Nanobody variants against RNA polymerase subunit omega

The target was DNA-directed RNA polymerase subunit omega from Lentisphaerota: MNAKFLEKARKVIPDPRKLVIIASRRAKHLTRGARPMVRTTDDNPLNVALLEIGEGLITFEEPKETKESKESKK

Starting nanobody (both chains numbered sequentially as shown): QVKLEESGGGLVQAGGSLRLSCAASERTDGIKAMAWFRQAPGAEREFVAVILWSSGNTYYADSVKGRFTISRDNAKVTVYLQMNNLKREDTAVYFCAVTLDSVVTRGPDTYDYWGQGTQVTVSS

Predicted structure:
Amino acid sequence: MNAKFLEKARKVIPDPRKLVIIASRRAKHLTRGARPMVRTTDDNPLNVALLEIGEGLITFEEPKETKESKESKK
Amino acid sequence: QVKLEESGGGLVQAGGSLRLSCAASERTDGIKAMAWFRQAPGAEREFVAVILWSSGNTYYADSVKGRFTISRDNAKVTVYLQMNNLKREDTAVYFCAVTLDSVVTRGPDTYDYWGQGTQVTVSS
Repeated sequence: MNAKFLEKARKVIPDPRKLVIIASRRAKHLTRGARPMVRTTDDNPLNVALLEIGEGLITFEEPKETKESKESKK
Repeated sequence: QVKLEESGGGLVQAGGSLRLSCAASERTDGIKAMAWFRQAPGAEREFVAVILWSSGNTYYADSVKGRFTISRDNAKVTVYLQMNNLKREDTAVYFCAVTLDSVVTRGPDTYDYWGQGTQVTVSS
């Protein structure tokens, strides 16, 4: 995993669970033959996906949040 | 299958405006995003704009930001592209595209259904 690509991607998608899901699904696109949207010598699909996220080229259609996630008010 | 019907292309002078429309029909309940791409002669198909169907969030290629606006009519399942201050480099066939994937990209390879394309020609 490319640490610089990951760091930049985290700034775009700070939630680590969401980042893993999005990056994994994009890497699957690339493995199935989708063309990268970035130029890089890195041929690892996960690293390519992280770079794409860090460049702001990937977005995620989320359902609206339906539950309170702030339960630690102690 | 989602069917896409595009309209609104044509010839326009530089600095002018056009509005493209794309209506989706049949099995539209799975649509996650609708997008516009364009392809100039001898070039690869390039991303123009996308609207996320549920949230309404919009994203644009840098080359069209501030000039083009993507919008939608949820009831008609229709997407629009308002193109203002048109330039000669905007000349292309414009394609409407749909993805059923919640991970929305700017690459054409991840879009599942495509319209036939509509020609936009910007004259000097």

All structures and binding effects described here were predicted by computation, and none was measured.

Variant 1. D101Y, T105I and G107L, made together in the nanobody's CDR3, were predicted to destabilize the complex severely. In the starting design, the incumbent, D101 formed a salt bridge with target R25 and a hydrogen bond with H29. T105 lay against target R26, M37 and I58, while G107 grazed M37. The variant had no reliable pose, and either lost charge or added bulk could have been responsible.

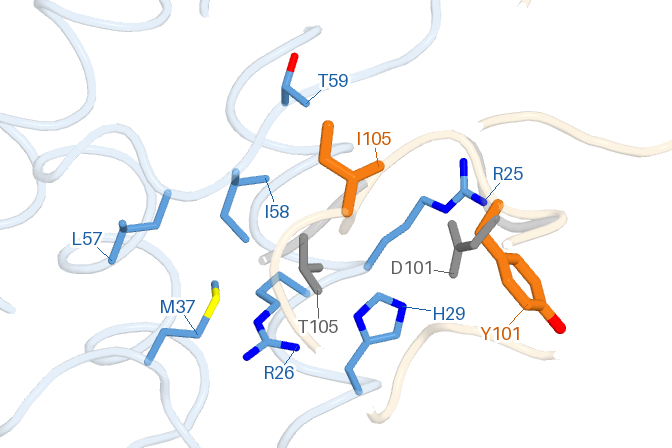
T105I and D101Y are overlaid on the earlier pose near target R25, R26, H29 and M37, with old side chains gray, new ones orange and target residues blue. Throughout, dashed lines are the polar contacts of just the one model drawn; the text follows the consensus of the predictions, so the two can differ.

Variant 2. D101S with V104I scored far below the incumbent. V104 had rested on target T59 and shared a backbone hydrogen bond with it. Isoleucine could in principle keep both contacts, whereas serine cannot form a salt bridge with target R25. That made D101S the likelier cause, although no dependable pose emerged to check it.

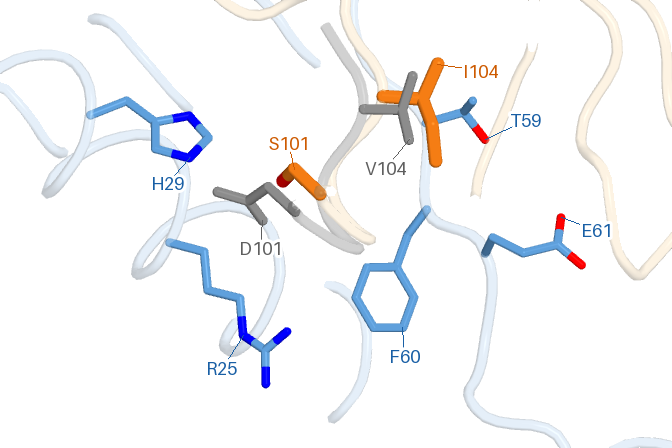
V104I and D101S are shown with target R25, H29, T59 and E61.

Variant 3. L52Q and D101M underperformed badly in silico, leaving the binding mode unresolved. The first put a polar amide where CDR2's L52 had leaned on target T59 and E61. The second again removed the negative charge facing target R25, a recurring suspect, though never changed alone.

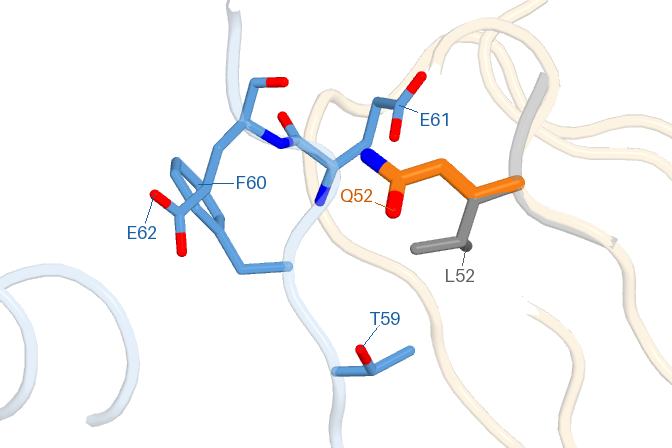
L52Q is overlaid on the earlier pose beside target T59, F60 and E61.

Variant 4. L100E, in CDR3, scored level with the incumbent and was not kept. Neither leucine nor glutamate made a lasting contact with the target, which probably explains why a new charge mattered so little right next to D101.

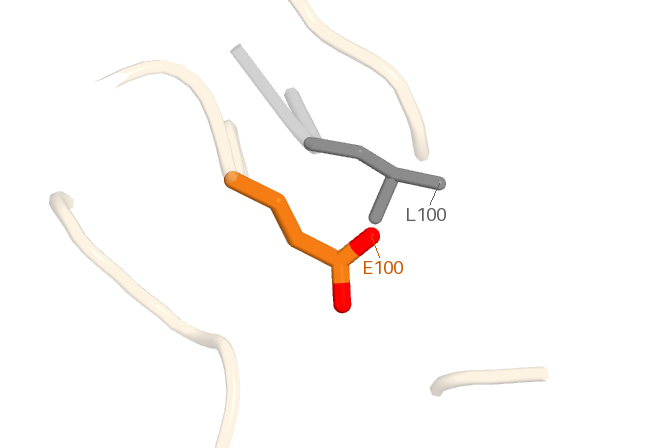
L100E is shown, with no target residue near enough to draw.

Variant 5. T105N alone was expected to reduce affinity sharply, and it yielded no trustworthy pose. Threonine's branched side chain had fitted against target R26, M37 and I58. Asparagine is similar in size but more polar and lacks the methyl group, so this site probably needed nonpolar surface.

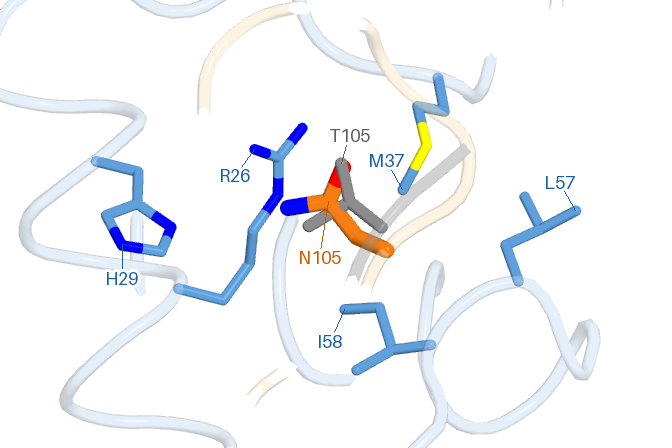
T105N is shown among target R26, M37 and I58.

Variant 6. D101E with T110N scored below the incumbent. D101 and CDR3's T110 had both touched target H29, and the variant could not be placed with confidence. Glutamate preserved the charge but reached one carbon farther. Charge alone may therefore be insufficient at 101, unless T110N caused the decline.

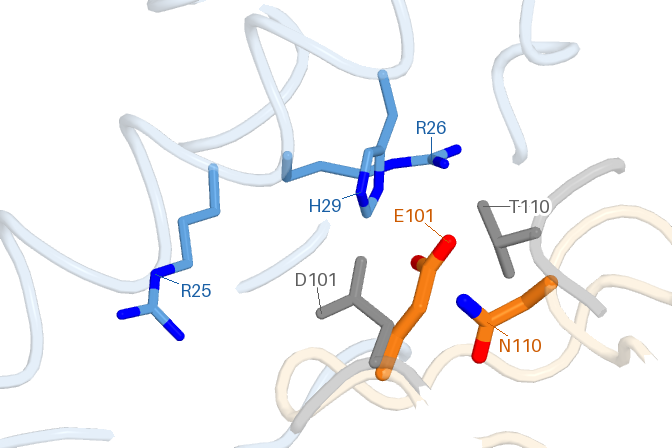
D101E and T110N are shown with target R25, R26 and H29.

Variant 7. L52T, S54R and V104L were predicted to destabilize the complex greatly. All three had adjoined target T59 or E61, with CDR2's S54 hydrogen-bonding to E61 through its backbone. The substitutions shortened one packing side chain, reshaped another and greatly enlarged the serine. Without a credible pose, their effects could not be separated.

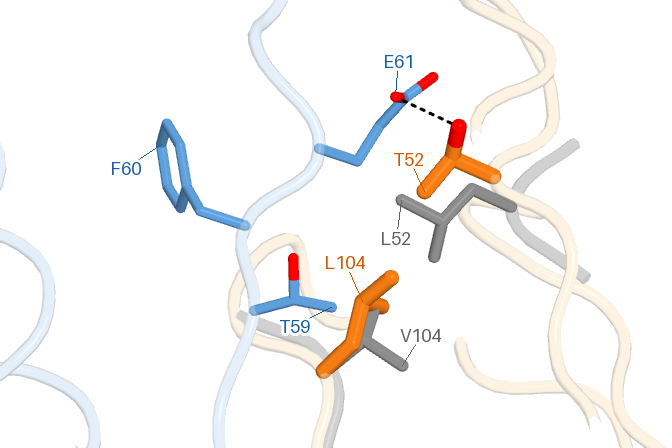
V104L and L52T are shown beside target T59, F60 and E61.

Variant 8. R106A, in CDR3, underperformed the incumbent in silico. Arginine had hydrogen-bonded to the backbone of target G56 and lain against L57. Alanine still touched L57 and formed a backbone hydrogen bond with it, but lost the bond to G56. A larger side chain seemed useful for covering this target loop.

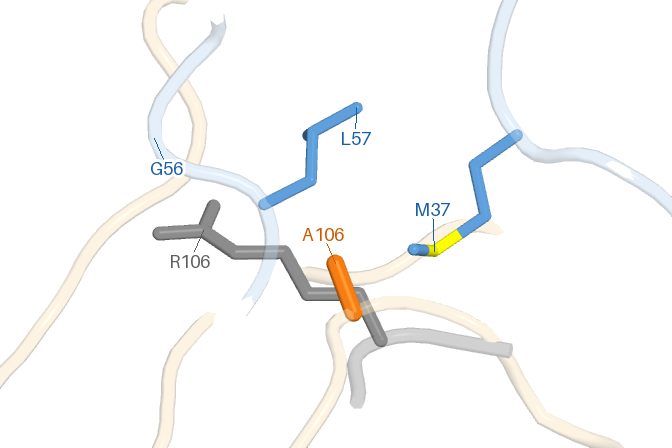
R106A is shown with target M37, G56 and L57.

Variant 9. S55R, in CDR2, was expected to enhance affinity, and the variant became the incumbent. Serine's hydrogen bonds to target E61 gave way to packing and a salt bridge with E62, while nanobody S54 gained a hydrogen bond to the backbone of target K64. A long, positive side chain plausibly suited this glutamate-rich stretch.

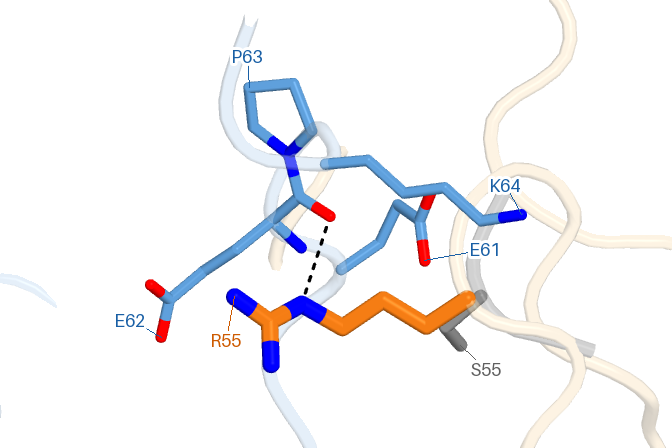
S55R is shown beside target E61, E62, P63 and K64.

Variant 10. W53R with V104I scored above the incumbent, and both were carried forward. I104 kept the backbone hydrogen bond with target T59 and added packing against T59 and E61. Position 53, in CDR2, only brushed target E61 before and after. Nanobody S54 exchanged its bond to target K64 for one to E61, and S102 lost its hydrogen bond to target R25. Fuller packing or extra positive charge could have helped, but neither was isolated. The result also strengthened the case against D101S in variant 2.

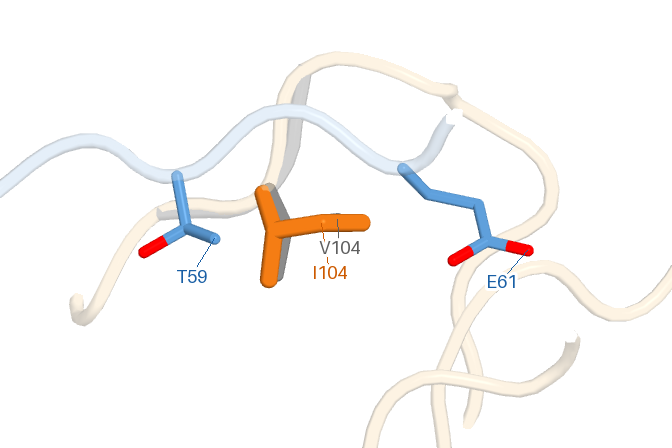
V104I is shown against target T59 and E61.

Variant 11. S54K, V103I and D109K were expected to reduce affinity steeply, and no convincing pose was found. S54 had hydrogen-bonded to target E61. In CDR3, V103 had nestled among target I22, R25, H29 and F60, while D109 touched A34 and bonded to the backbone of R35. Isoleucine may have overfilled its pocket, or lysine at 109 may have repelled target R35, and S54K could also have contributed.

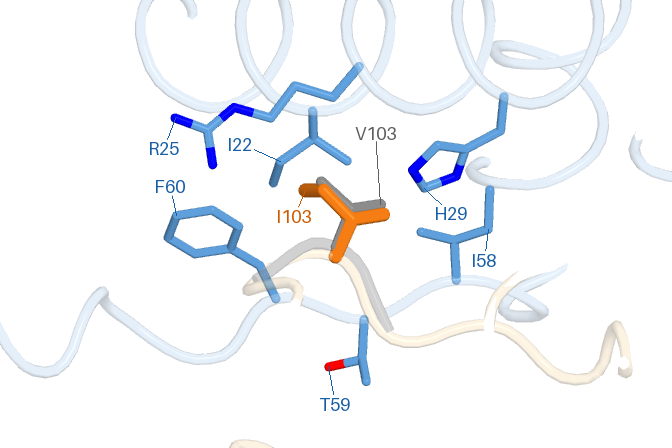
V103I is shown among target I22, R25, H29 and F60.

Variant 12. R55A with V103P scored far below the incumbent and gave no reliable pose. R55 had no persistent target contact by this stage, so suspicion fell mainly on the proline. It restricts the backbone, and here it sat between nanobody S102 and I104, whose backbones bonded to target E61 and T59.

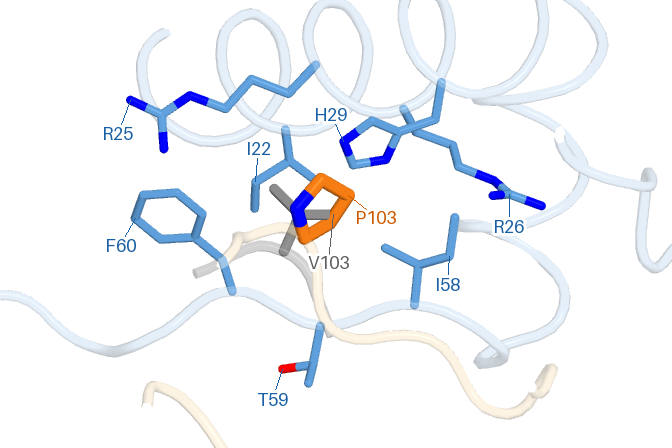
V103P is shown with target I22, R25, H29 and F60.

Variant 13. T105V, R106F and Y111W, all in CDR3, were predicted to stabilize the complex and passed into the new incumbent. V105, threonine's nonpolar look-alike, stayed against target R26 and M37 but lost I58. R106 had by then been resting on target M37 and L57, whereas F106 spread across G56, L57 and T59 and made a backbone hydrogen bond with L57. Neither residue at 111 held a steady contact, and nanobody D109 gained a salt bridge with target R35. Broader hydrophobic packing was a plausible explanation, but no single substitution could be credited.

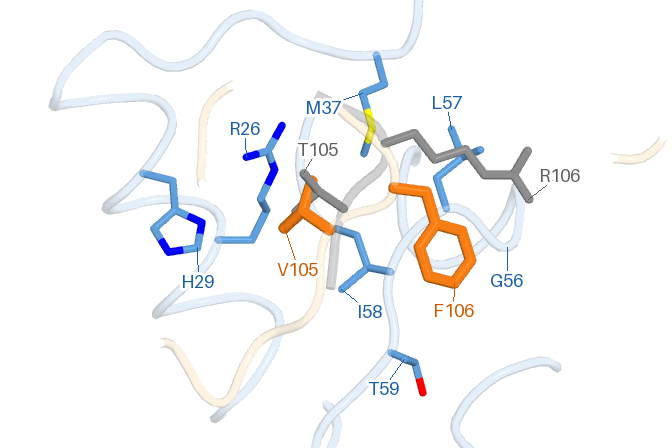
T105V and R106F are shown with target R26, M37, G56, L57 and T59.

Variant 14. R55G scored below the incumbent. Arginine had only skimmed target E61, E62, P63 and E65, and glycine made no stable contact. Such faint contacts hardly explained the drop, which may have reflected lost electrostatic attraction or a more flexible CDR2.

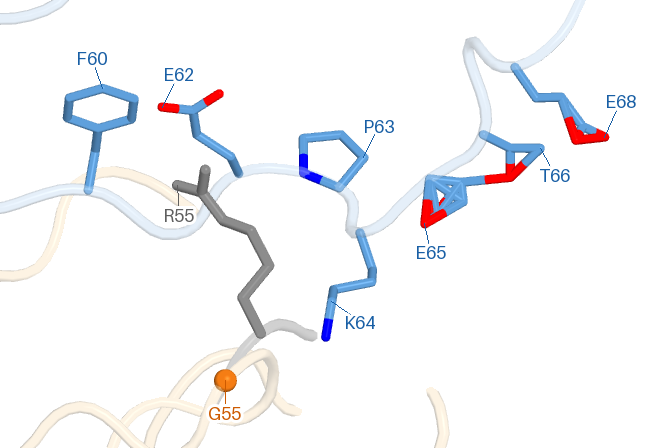
R55G is shown near target E62, P63, K64 and E65.

Variant 15. F106L with G107D underperformed by a wide margin in silico, with no well-defined pose. Leucine removed the flat ring that had covered target G56, L57 and T59. Aspartate put a charge near hydrophobic target M37 and may have restricted a backbone turn that glycine allowed. Either could have been costly.

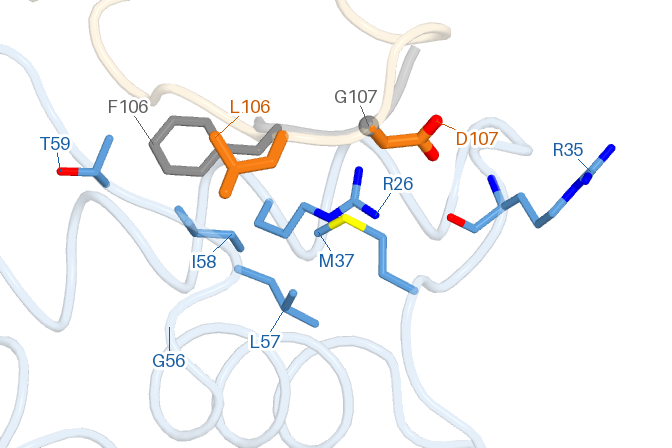
F106L and G107D are shown with target M37, G56, L57 and T59.

Variant 16. L52F with R55F was predicted to destabilize the complex substantially. F52 added target F60 to leucine's contacts with T59 and E61. F55 lay against target E61, E62 and P63, with a backbone hydrogen bond to E61, and nanobody N57 gained a bond to the backbone of E62. However, target E61 lost its packing with CDR1's K32, a hydrogen bond from S54 and its backbone bond with S102. The rings apparently gained contacts at the expense of a more valuable network.

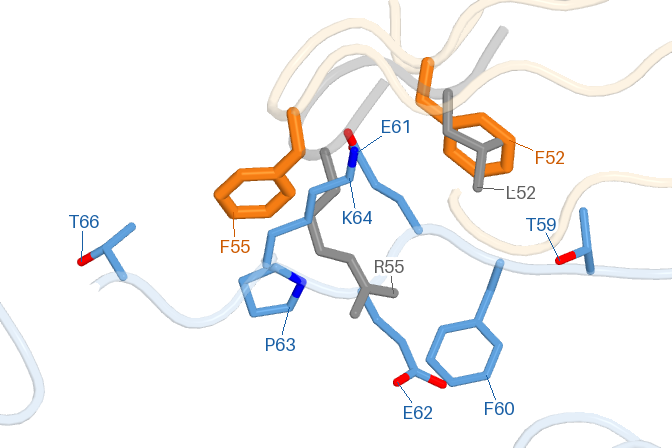
R55F and L52F are shown along target T59, F60, E61, E62 and P63.

The best design was variant 13, carrying W53R, S55R, V104I, T105V, R106F and Y111W. It scored far above the starting nanobody and had a confidently predicted interface: QVKLEESGGGLVQAGGSLRLSCAASERTDGIKAMAWFRQAPGAEREFVAVILRSRGNTYYADSVKGRFTISRDNAKVTVYLQMNNLKREDTAVYFCAVTLDSVIVFGPDTWDYWGQGTQVTVSS

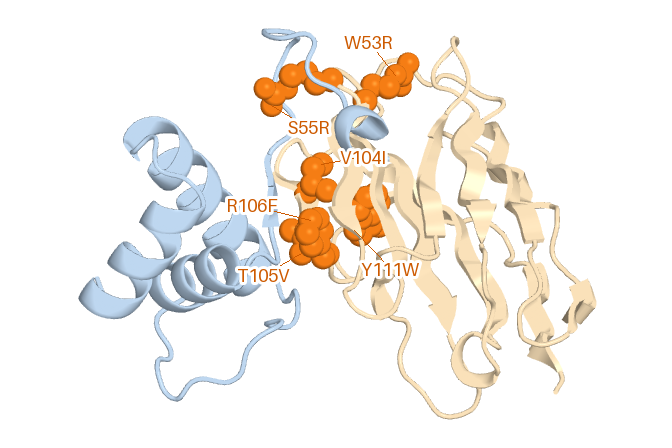
The final complex is shown with the target pale blue, the nanobody pale orange and side chains that differ from the start as orange spheres.

The predictions favor a binder whose CDR3 runs along target L57 to E61, held by backbone hydrogen bonds from S102, I104 and F106. They favor aspartate at 101 facing target R25 and H29, and aspartate at 109 facing R35. Between these charges, the preferred side chains are mostly nonpolar: valine at 103 among target I22, R25, H29 and F60, isoleucine at 104 over T59, a small branched residue at 105 against M37, and an aromatic ring at 106 over L57. In CDR2, they favor keeping L52, S54 and Y59 beside target T59 and E61, with arginine at 55 near the acidic stretch.

The clearest things to avoid, each tested alone, are asparagine at 105, alanine at 106 and glycine at 55. Combined substitutions also argue, less directly, against replacing D101, V103 or G107, reversing the charge at 109, or adding CDR2 bulk that disturbs the bonds to target E61.